# Nanobody design review: a DUF4176 domain-containing protein from Eubacteriales

Target sequence, which may be one domain of the full protein: MVMNKKIEQLLPIGTVVRIKGAKKRIMIHGIMIKIGDTNYDYAGVLYPEGLLGTESQIAFQAEDIDKIDFIGFIDAERQAFIAEQVIKQESEESNE

Starting nanobody (VHH): QVQLVETGGGLVQAGGSLRLSCAASGRDFSGYAMAWFRQAPGTEREFVALIDADGRTNYADSVKGRFVISRDNDKNMAYLQMNSLKSEDTAIYYCGASLVPRPDYFGKGPLGVYWGQGTQVTVSS

In silico complex, binder last:
Amino acid sequence: MVMNKKIEQLLPIGTVVRIKGAKKRIMIHGIMIKIGDTNYDYAGVLYPEGLLGTESQIAFQAEDIDKIDFIGFIDAERQAFIAEQVIKQESEESNE
Amino acid sequence: QVQLVETGGGLVQAGGSLRLSCAASGRDFSGYAMAWFRQAPGTEREFVALIDADGRTNYADSVKGRFVISRDNDKNMAYLQMNSLKSEDTAIYYCGASLVPRPDYFGKGPLGVYWGQGTQVTVSS
């Protein structure tokens, strides 16, 4: 239940955020990222630099976000993708 | 291009003090968290201290009250004052930088963490 709600609350890629305790902004370019044994809500790149052929990607969690400066593009295709992910998670966790 | 360089390590008697410095270059790190980790032979790298971009600090329980992390953003530097040193403090000390000011982000996994090459601290009894 909480994890399904968490997926539905993920910000769209292209969203620009500020991180608690940091003074650079990040543009989200990935969601639901697994690195090693750890799942992360987001991956992003430094704003405004982007991914200019250098290693500037950062993985982080929703609770690391201090402020949202811009919300990325949301359309039917994006919402369908999110809905599919919620359904997959529910079928995997249906032993209540 | 981006480089973190630790200095100030060495041999010290138990009960003594050392001050480590981390000189950063190739990027302004004033917006980043700076951290110290350490690694003794045969162990995983462990968290020591962190200071975020706002100056808030976080310490491992094993060093609280003995170690003080600080930074000088004008000089792109971080420091670790180590007091009341114990033999178990013997390790290679690494300076790290990350935009996300959480100790678990400096370990395995997260992207965008910068590390120095380390400086040896040896505490003799």

The site on this DUF4176 protein combines an exposed loop, Lys20 to Lys24, with a largely hydrophobic strand surface. In the starting design, the binder's CDR1 and CDR2 hold the loop through backbone hydrogen bonds. CDR3 lies across target Ile26, Tyr40 and the stretch from Gln57 to Gln61, and reaches the acidic Asp64 in a helix.

All structures and outcomes here come from computational assessment of the interface, with nothing measured experimentally. Numbering is sequential along each chain and follows no antibody scheme. Every change is made in the binder, on the best design so far.

## 1. p.Arg27Leu

Predicted binding is weaker with p.Arg27Leu than for the starting design. Binder Arg27, in CDR1, only grazes target Leu46. Leucine might seem a natural partner for that hydrophobic residue, but the variant cannot be placed reliably on the target. The faint original contact does not explain the loss, and Arg27 stays.

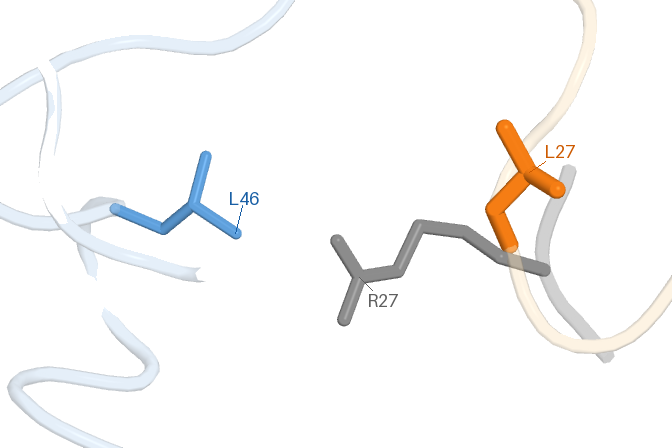
The change p.Arg27Leu near target Leu46, with the old side chain gray, the new one orange and the target blue. Throughout, dashed lines are the polar contacts of just the one model drawn; the discussion ignores those that don't recur across predictions.

## 2. p.Gly31Gln

The CDR1 change p.Gly31Gln is expected to hurt. Binder Gly31 makes a main-chain hydrogen bond with target Lys23, and the glutamine variant has no dependable binding geometry. Glycine allows close approach and unusual backbone angles, either of which a side chain could disturb. The change is dropped.

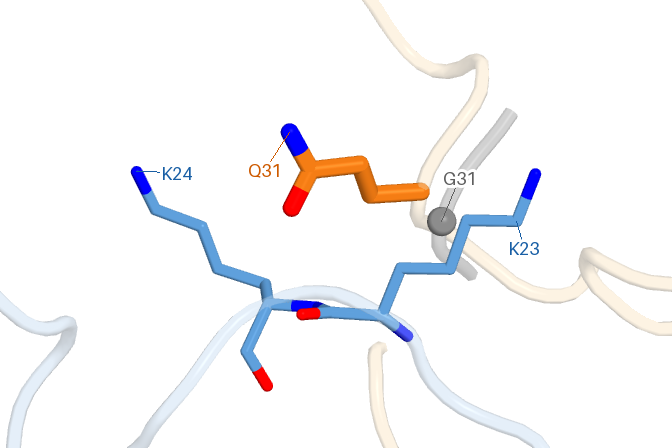
Close-up of p.Gly31Gln with target Lys23 and Lys24.

## 3. p.Gly31Thr and p.Tyr32Ser

Together, p.Gly31Thr and p.Tyr32Ser score below the starting design, which remains the best design so far. Threonine puts a branched side chain beside the backbone bond to target Lys23, while serine removes a ring that brushes target Lys24 and Leu46. The resulting complex is uncertain. A need for glycine at position 31 would fit, although either change could be responsible.

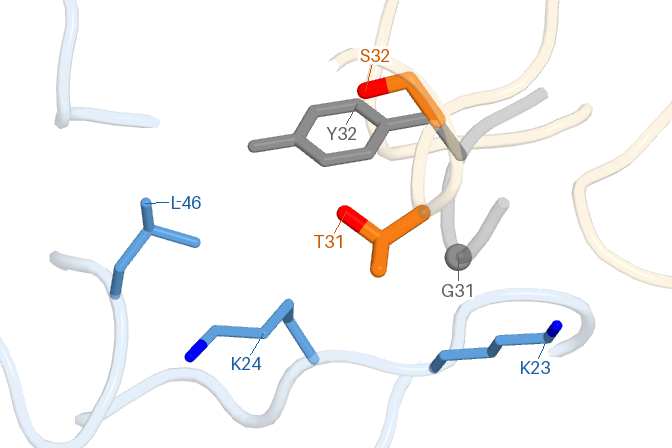
The changes p.Gly31Thr and p.Tyr32Ser beside target Lys23, Lys24 and Leu46.

## 4. p.Leu99Pro

In CDR3, p.Leu99Pro is predicted to be deleterious. Binder Leu99 rests against target Ala22, Lys24 and Ile26, and no trustworthy arrangement emerges with proline. Proline has less reach, restricts the backbone and lacks an amide hydrogen, so it may compromise both packing and loop shape. It is not kept.

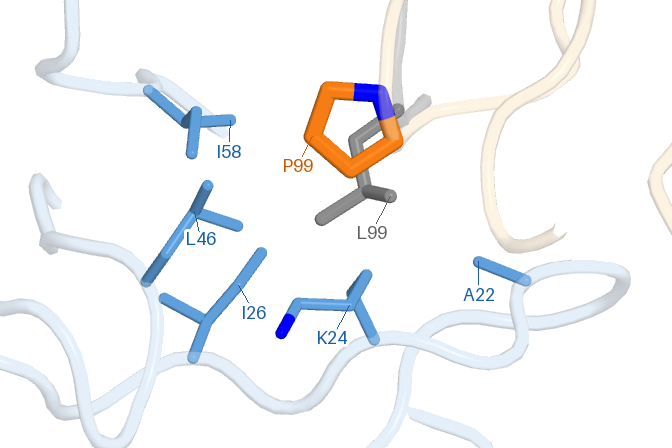
View of p.Leu99Pro among target Ala22, Lys24, Ile26, Leu46 and Ile58.

## 5. p.Pro110Gly and p.Leu111Phe

The CDR3 pair p.Pro110Gly and p.Leu111Phe gives a predicted gain. Binder Leu111 lies against target Gln57; phenylalanine keeps that contact and extends to target Ile35 and Ile58. Position 110 only skims target Tyr40 before and after, and binder Leu99 loses its contact with target Ala22.

The larger ring probably helps by covering hydrophobic strand surface, though glycine may also let the loop adjust, and the trial does not separate the two. Both changes are carried forward in the new best design so far.

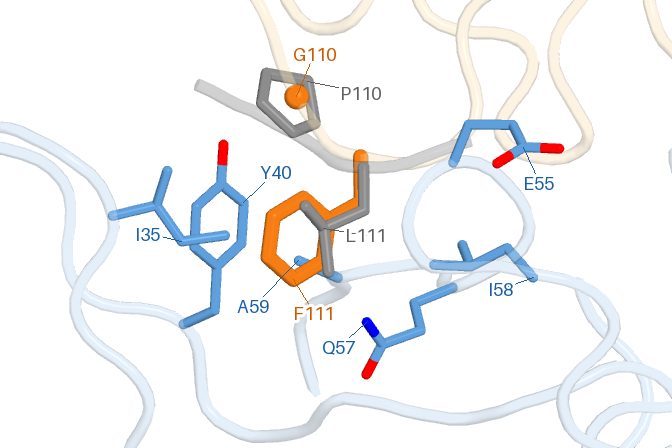
The changes p.Pro110Gly and p.Leu111Phe with target residues including Ile35, Tyr40, Gln57 and Ile58.

## 6. p.Tyr32Phe and p.Arg102Leu

With p.Tyr32Phe and p.Arg102Leu, predicted binding is much weaker. Binder Tyr32, marginally in contact with target Lys24 and Leu46, gives up only its hydroxyl. Binder Arg102 forms a salt bridge with target Asp64, which leucine cannot do. The missing charge is the likelier cause, but the changes come together and the variant's placement is unresolved. Neither is retained.

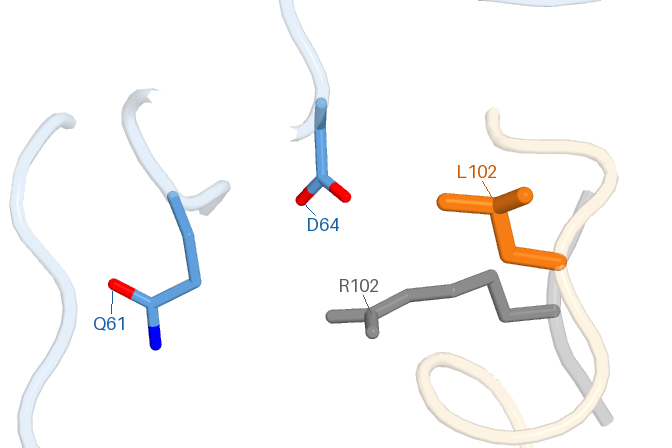
Close-up of p.Arg102Leu with target Gln61 and Asp64.

## 7. p.Asp54Gly and p.Leu99Met

A large predicted loss follows p.Asp54Gly and p.Leu99Met. Binder Asp54, in CDR2, sits at the fringe of target Gly21 and Lys23, whereas Leu99 now nestles among target Lys24, Ile26, Leu46 and Ile58. No reliable contacts can be read from the variant. Glycine may loosen CDR2, or the longer, more flexible methionine may fit the patch less well. Both are discarded.

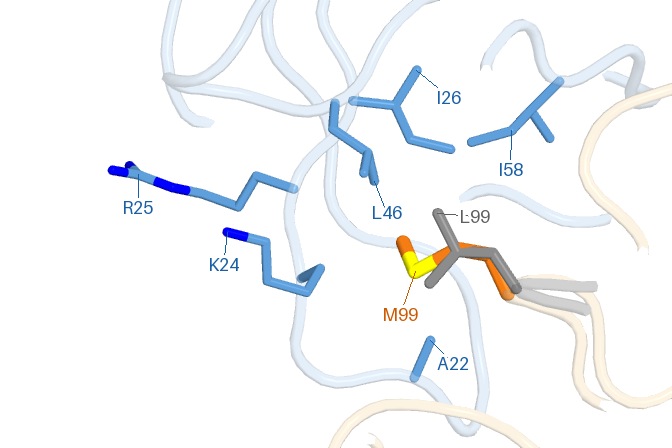
View of p.Leu99Met with target residues including Lys24, Ile26, Leu46 and Ile58.

## 8. p.Phe111Trp

The change p.Phe111Trp is expected to help. Tryptophan preserves the phenylalanine's contacts with target Ile35, Gln57 and Ile58 and adds target Ile33 and Ala43. Because it is the only change, the predicted gain belongs to this position. The strands appear to offer a nonpolar patch wider than a phenyl ring, which the fused rings of tryptophan cover more fully. The Trp111 variant becomes the best design so far.

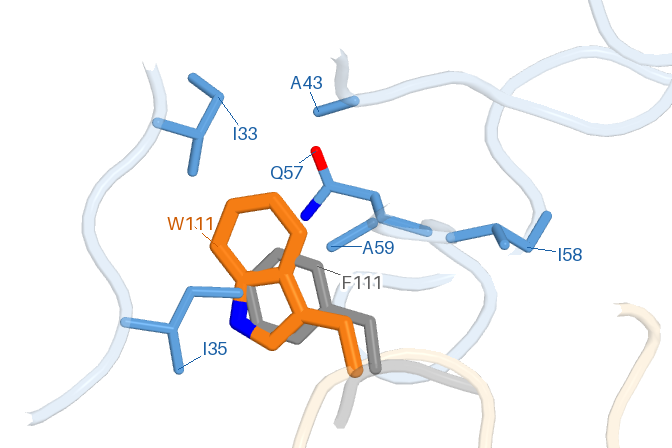
The change p.Phe111Trp against target Ile33, Ile35, Ala43, Gln57, Ile58 and Ala59.

## 9. p.Tyr32Leu and p.Tyr105His

The variant with p.Tyr32Leu and p.Tyr105His scores far below the best design so far. Binder position 32 goes from a glancing contact with target Leu46 to none that persists. In CDR3, Tyr105 sits against target Tyr40 and Ala59, which the smaller, more polar histidine scarcely reaches.

Binder Leu99 picks up contacts with target Ile19 and Ala22, but these do not compensate. Thinner packing at 105 is a plausible cause, with a contribution from position 32 still possible. Both tyrosines stay.

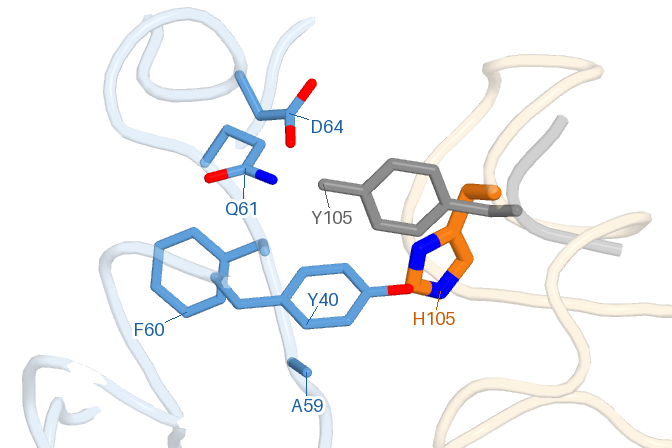
Close-up of p.Tyr105His with target Tyr40, Ala59, Phe60, Gln61 and Asp64.

## 10. p.Arg102Tyr and p.Tyr105Leu

Combining p.Arg102Tyr with p.Tyr105Leu is predicted to be strongly deleterious. The binder gives up both the charge that pairs with target Asp64 and the ring that meets target Tyr40 and Ala59, and it adopts no well-defined position. A tyrosine elsewhere in the loop apparently does not replace these interactions, though each change's share is unknown. The pair is set aside.

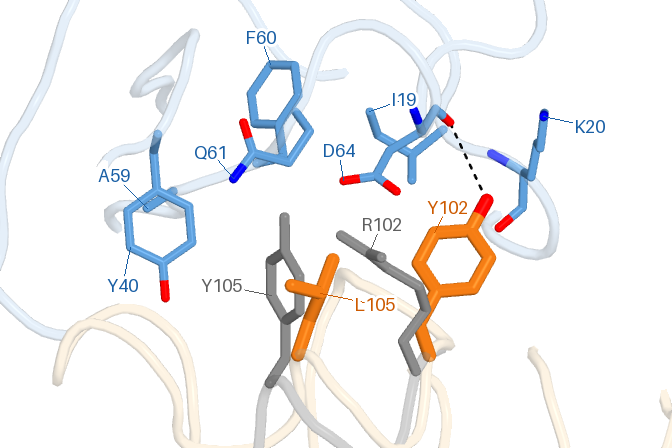
The changes p.Arg102Tyr and p.Tyr105Leu with target residues including Tyr40, Ala59 and Asp64.

## 11. p.Tyr105Trp and p.Trp111Val

Predicted binding is far weaker after p.Tyr105Trp and p.Trp111Val, and neither is kept. The modelled complex is too uncertain to show new contacts. Valine is probably too small to span target Ile33, Ile35, Ala43, Gln57 and Ile58 as Trp111 does. Tryptophan at 105 may also be too bulky beside target Tyr40 and Ala59.

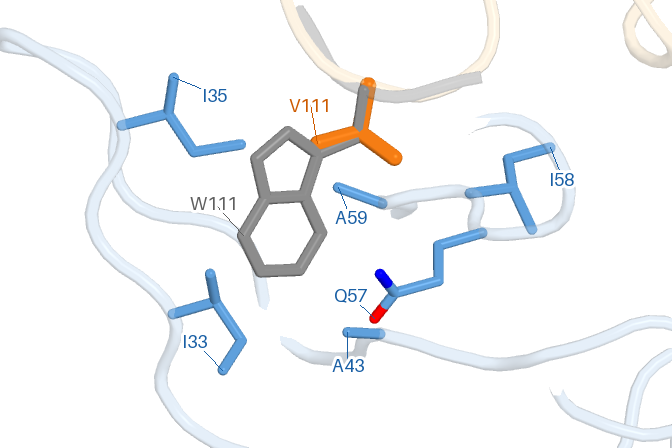
View of p.Trp111Val with target Ile33, Ile35, Ala43, Gln57, Ile58 and Ala59.

## 12. p.Leu99Val and p.Gly112Ala

The changes p.Leu99Val and p.Gly112Ala are expected to hurt considerably. Valine shortens the binder side chain that reaches target Lys24, Ile26 and Ile58. Alanine adds a methyl group where binder Gly112 bonds to the backbone of target Gln57. Lost reach or crowding could each account for the result, but the variant yields no credible complex to distinguish them. The best design so far is unchanged.

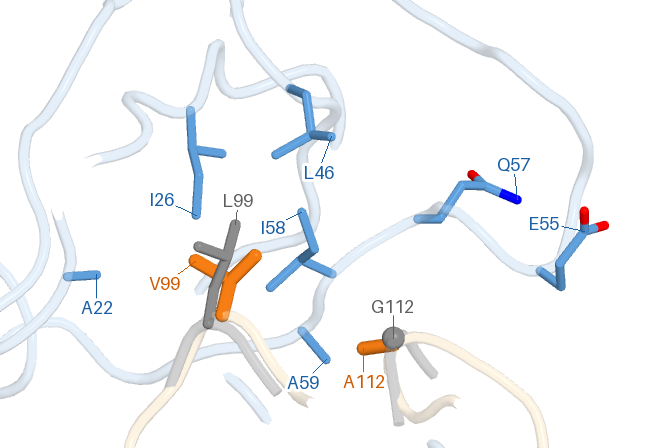
The changes p.Leu99Val and p.Gly112Ala with target residues including Ile26, Gln57 and Ile58.

## 13. p.Gly31Val and p.Tyr105Trp

Pairing p.Gly31Val with p.Tyr105Trp brings a large predicted loss, and the binder's orientation is left in doubt. Valine may hinder the backbone bond to target Lys23, consistent with the glutamine and threonine variants at position 31. Tryptophan again replaces the tyrosine facing target Tyr40 and Ala59, and again has a companion change, so its own effect is unknown. Neither goes forward.

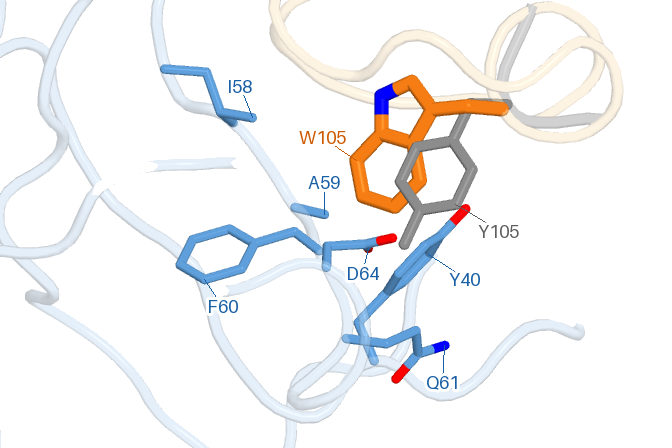
Close-up of p.Tyr105Trp, with the variant overlaid on the earlier design's pose, near target residues including Tyr40, Ala59 and Phe60.

## 14. p.Arg27Gln and p.Ala53Gly

With p.Arg27Gln and p.Ala53Gly, the design scores well below the best design so far and cannot be positioned with confidence. Binder Arg27 has only slight contact with target Leu46, Leu52 and Ser56. Ala53, in CDR2, bonds to the backbone of target Gly21 and tucks against Ala22 and Lys23. Glycine removes its methyl group and may make that bond harder to maintain. Position 27 may contribute too, since replacing it alone is unfavorable in trial 1. Both changes are dropped.

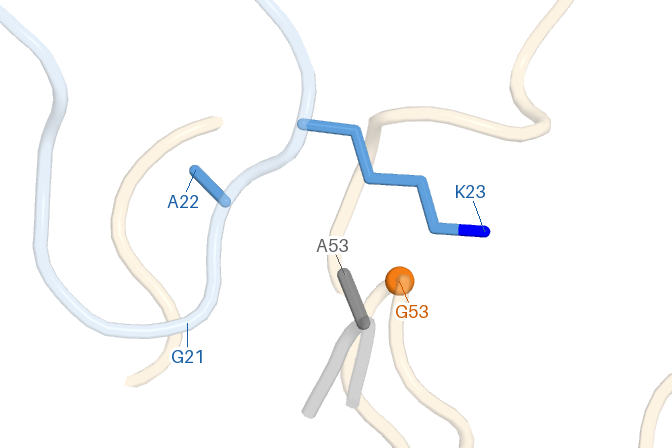
The change p.Ala53Gly beside target Gly21, Ala22 and Lys23.

## 15. p.Ala53Asp and p.Tyr105Ser

The combination of p.Ala53Asp and p.Tyr105Ser is predicted to be highly deleterious and is not kept. Aspartate could in principle pair with target Lys23, but it brings charge and bulk to a spot where alanine fits closely against the loop. Serine lacks the ring that covers target Tyr40 and Ala59. Without a reliable model of the complex, both explanations remain tentative.

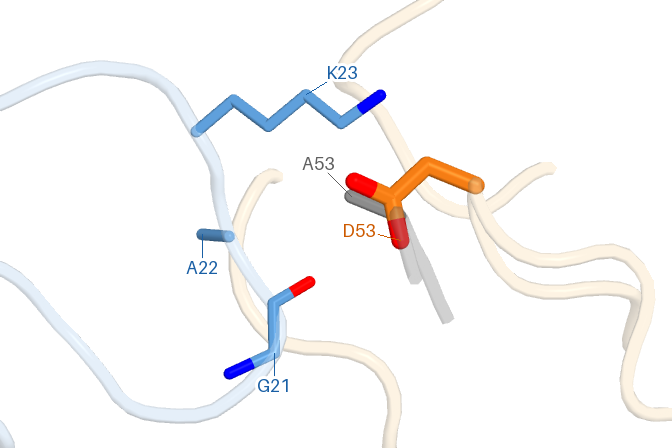
Close-up of p.Ala53Asp with target Gly21, Ala22 and Lys23.

## 16. p.Leu99Ile and p.Val100Ile

Predicted binding is stronger with p.Leu99Ile and p.Val100Ile. Binder position 99 keeps target Lys24 but exchanges Ile26 and Ile58 for Ile19 and Leu46. Binder Val100 only just reaches target Ile19, Ile58, Ala59, Phe60 and Asp64; isoleucine, a carbon larger, settles against Ile19, Ile58 and Phe60.

The neighboring isoleucines seem to share this hydrophobic surface more effectively, with position 100 taking over target Ile58. Neither is tested alone, so the credit goes to the pair, and both enter the best design so far.

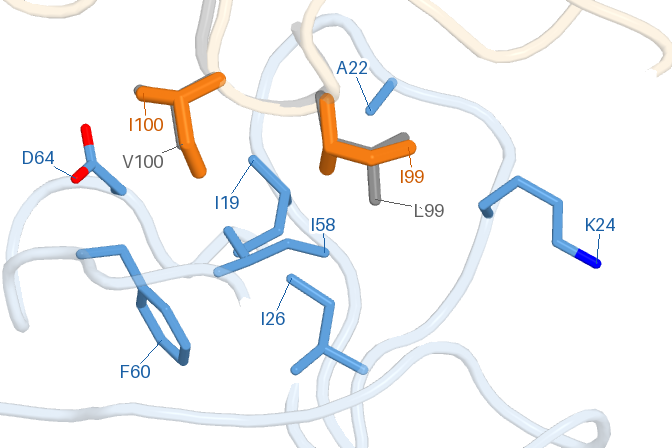
The changes p.Leu99Ile and p.Val100Ile with target residues including Ile19, Lys24, Ile26, Ile58 and Phe60.

## 17. p.Arg102Ser and p.Gly110Ser

Introducing p.Arg102Ser and p.Gly110Ser produces a large predicted loss. Neither serine keeps a lasting contact, so the salt bridge to target Asp64 and the light touch on target Tyr40 disappear. Binder Tyr105 gains contact with target Phe60 and hydrogen bonds to Asp64 and the Gln61 backbone.

Elsewhere, however, binder Gly31 and Ala53 lose their backbone bonds to target Lys23 and Gly21, and binder Asp52 parts from Gly21. The salt bridge may help orient the whole nanobody, which would fit the leucine and tyrosine variants at 102, although Ser110 could also be involved. Neither change is adopted.

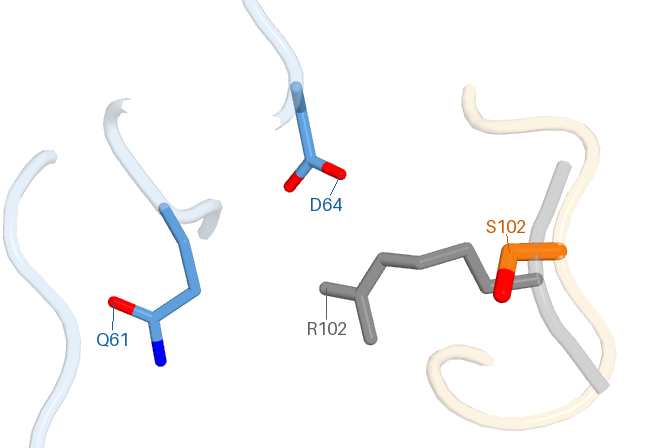
View of p.Arg102Ser with target Gln61 and Asp64.

## The resulting design

The best design overall comes from trial 16 and scores far above the start, with a confidently predicted interface. It carries p.Leu99Ile, p.Val100Ile, p.Pro110Gly and p.Leu111Trp, all in CDR3.

Final sequence: QVQLVETGGGLVQAGGSLRLSCAASGRDFSGYAMAWFRQAPGTEREFVALIDADGRTNYADSVKGRFVISRDNDKNMAYLQMNSLKSEDTAIYYCGASIIPRPDYFGKGGWGVYWGQGTQVTVSS

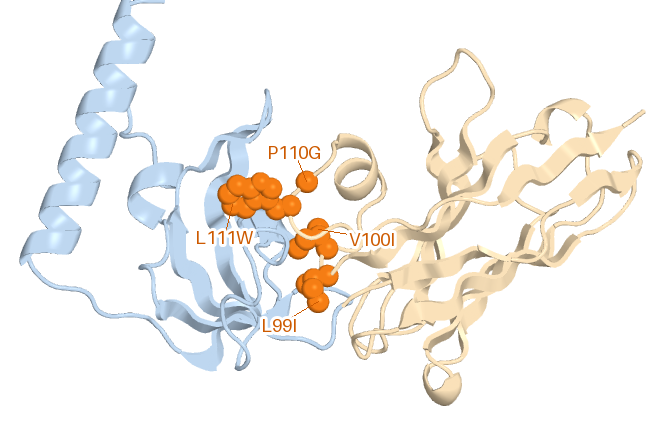
The whole final complex, with the target pale blue, the binder pale orange and side chains that differ from the start as orange spheres.

## What this target wants from a binder

The predictions favor fuller hydrophobic coverage of the target's strands by CDR3. The clearest case is a large aromatic at binder position 111, where tryptophan spans target Ile33, Ile35, Ala43, Gln57 and Ile58. Isoleucines at 99 and 100 are favored as a pair over target Ile19, Leu46, Ile58 and Phe60. Glycine at 110 accompanies these gains, with no separate evidence of benefit.

Around that core, the predictions favor keeping binder Arg102 opposite target Asp64 and Tyr105 against target Tyr40 and Ala59, although both are only tested in paired changes. Small residues appear to suit the places where backbones meet: binder Gly31, Ala53 and Gly112 bond to target Lys23, Gly21 and Gln57, respectively.

The modelled results argue against adding a side chain at 31, placing proline at 99, removing the charge at 102, or shrinking the rings at 105 and 111. Hydrophobicity alone is no guarantee, as leucine at 27 shows. The favored designs add nonpolar contact while preserving the salt bridge and the backbone bonds to the target's loop.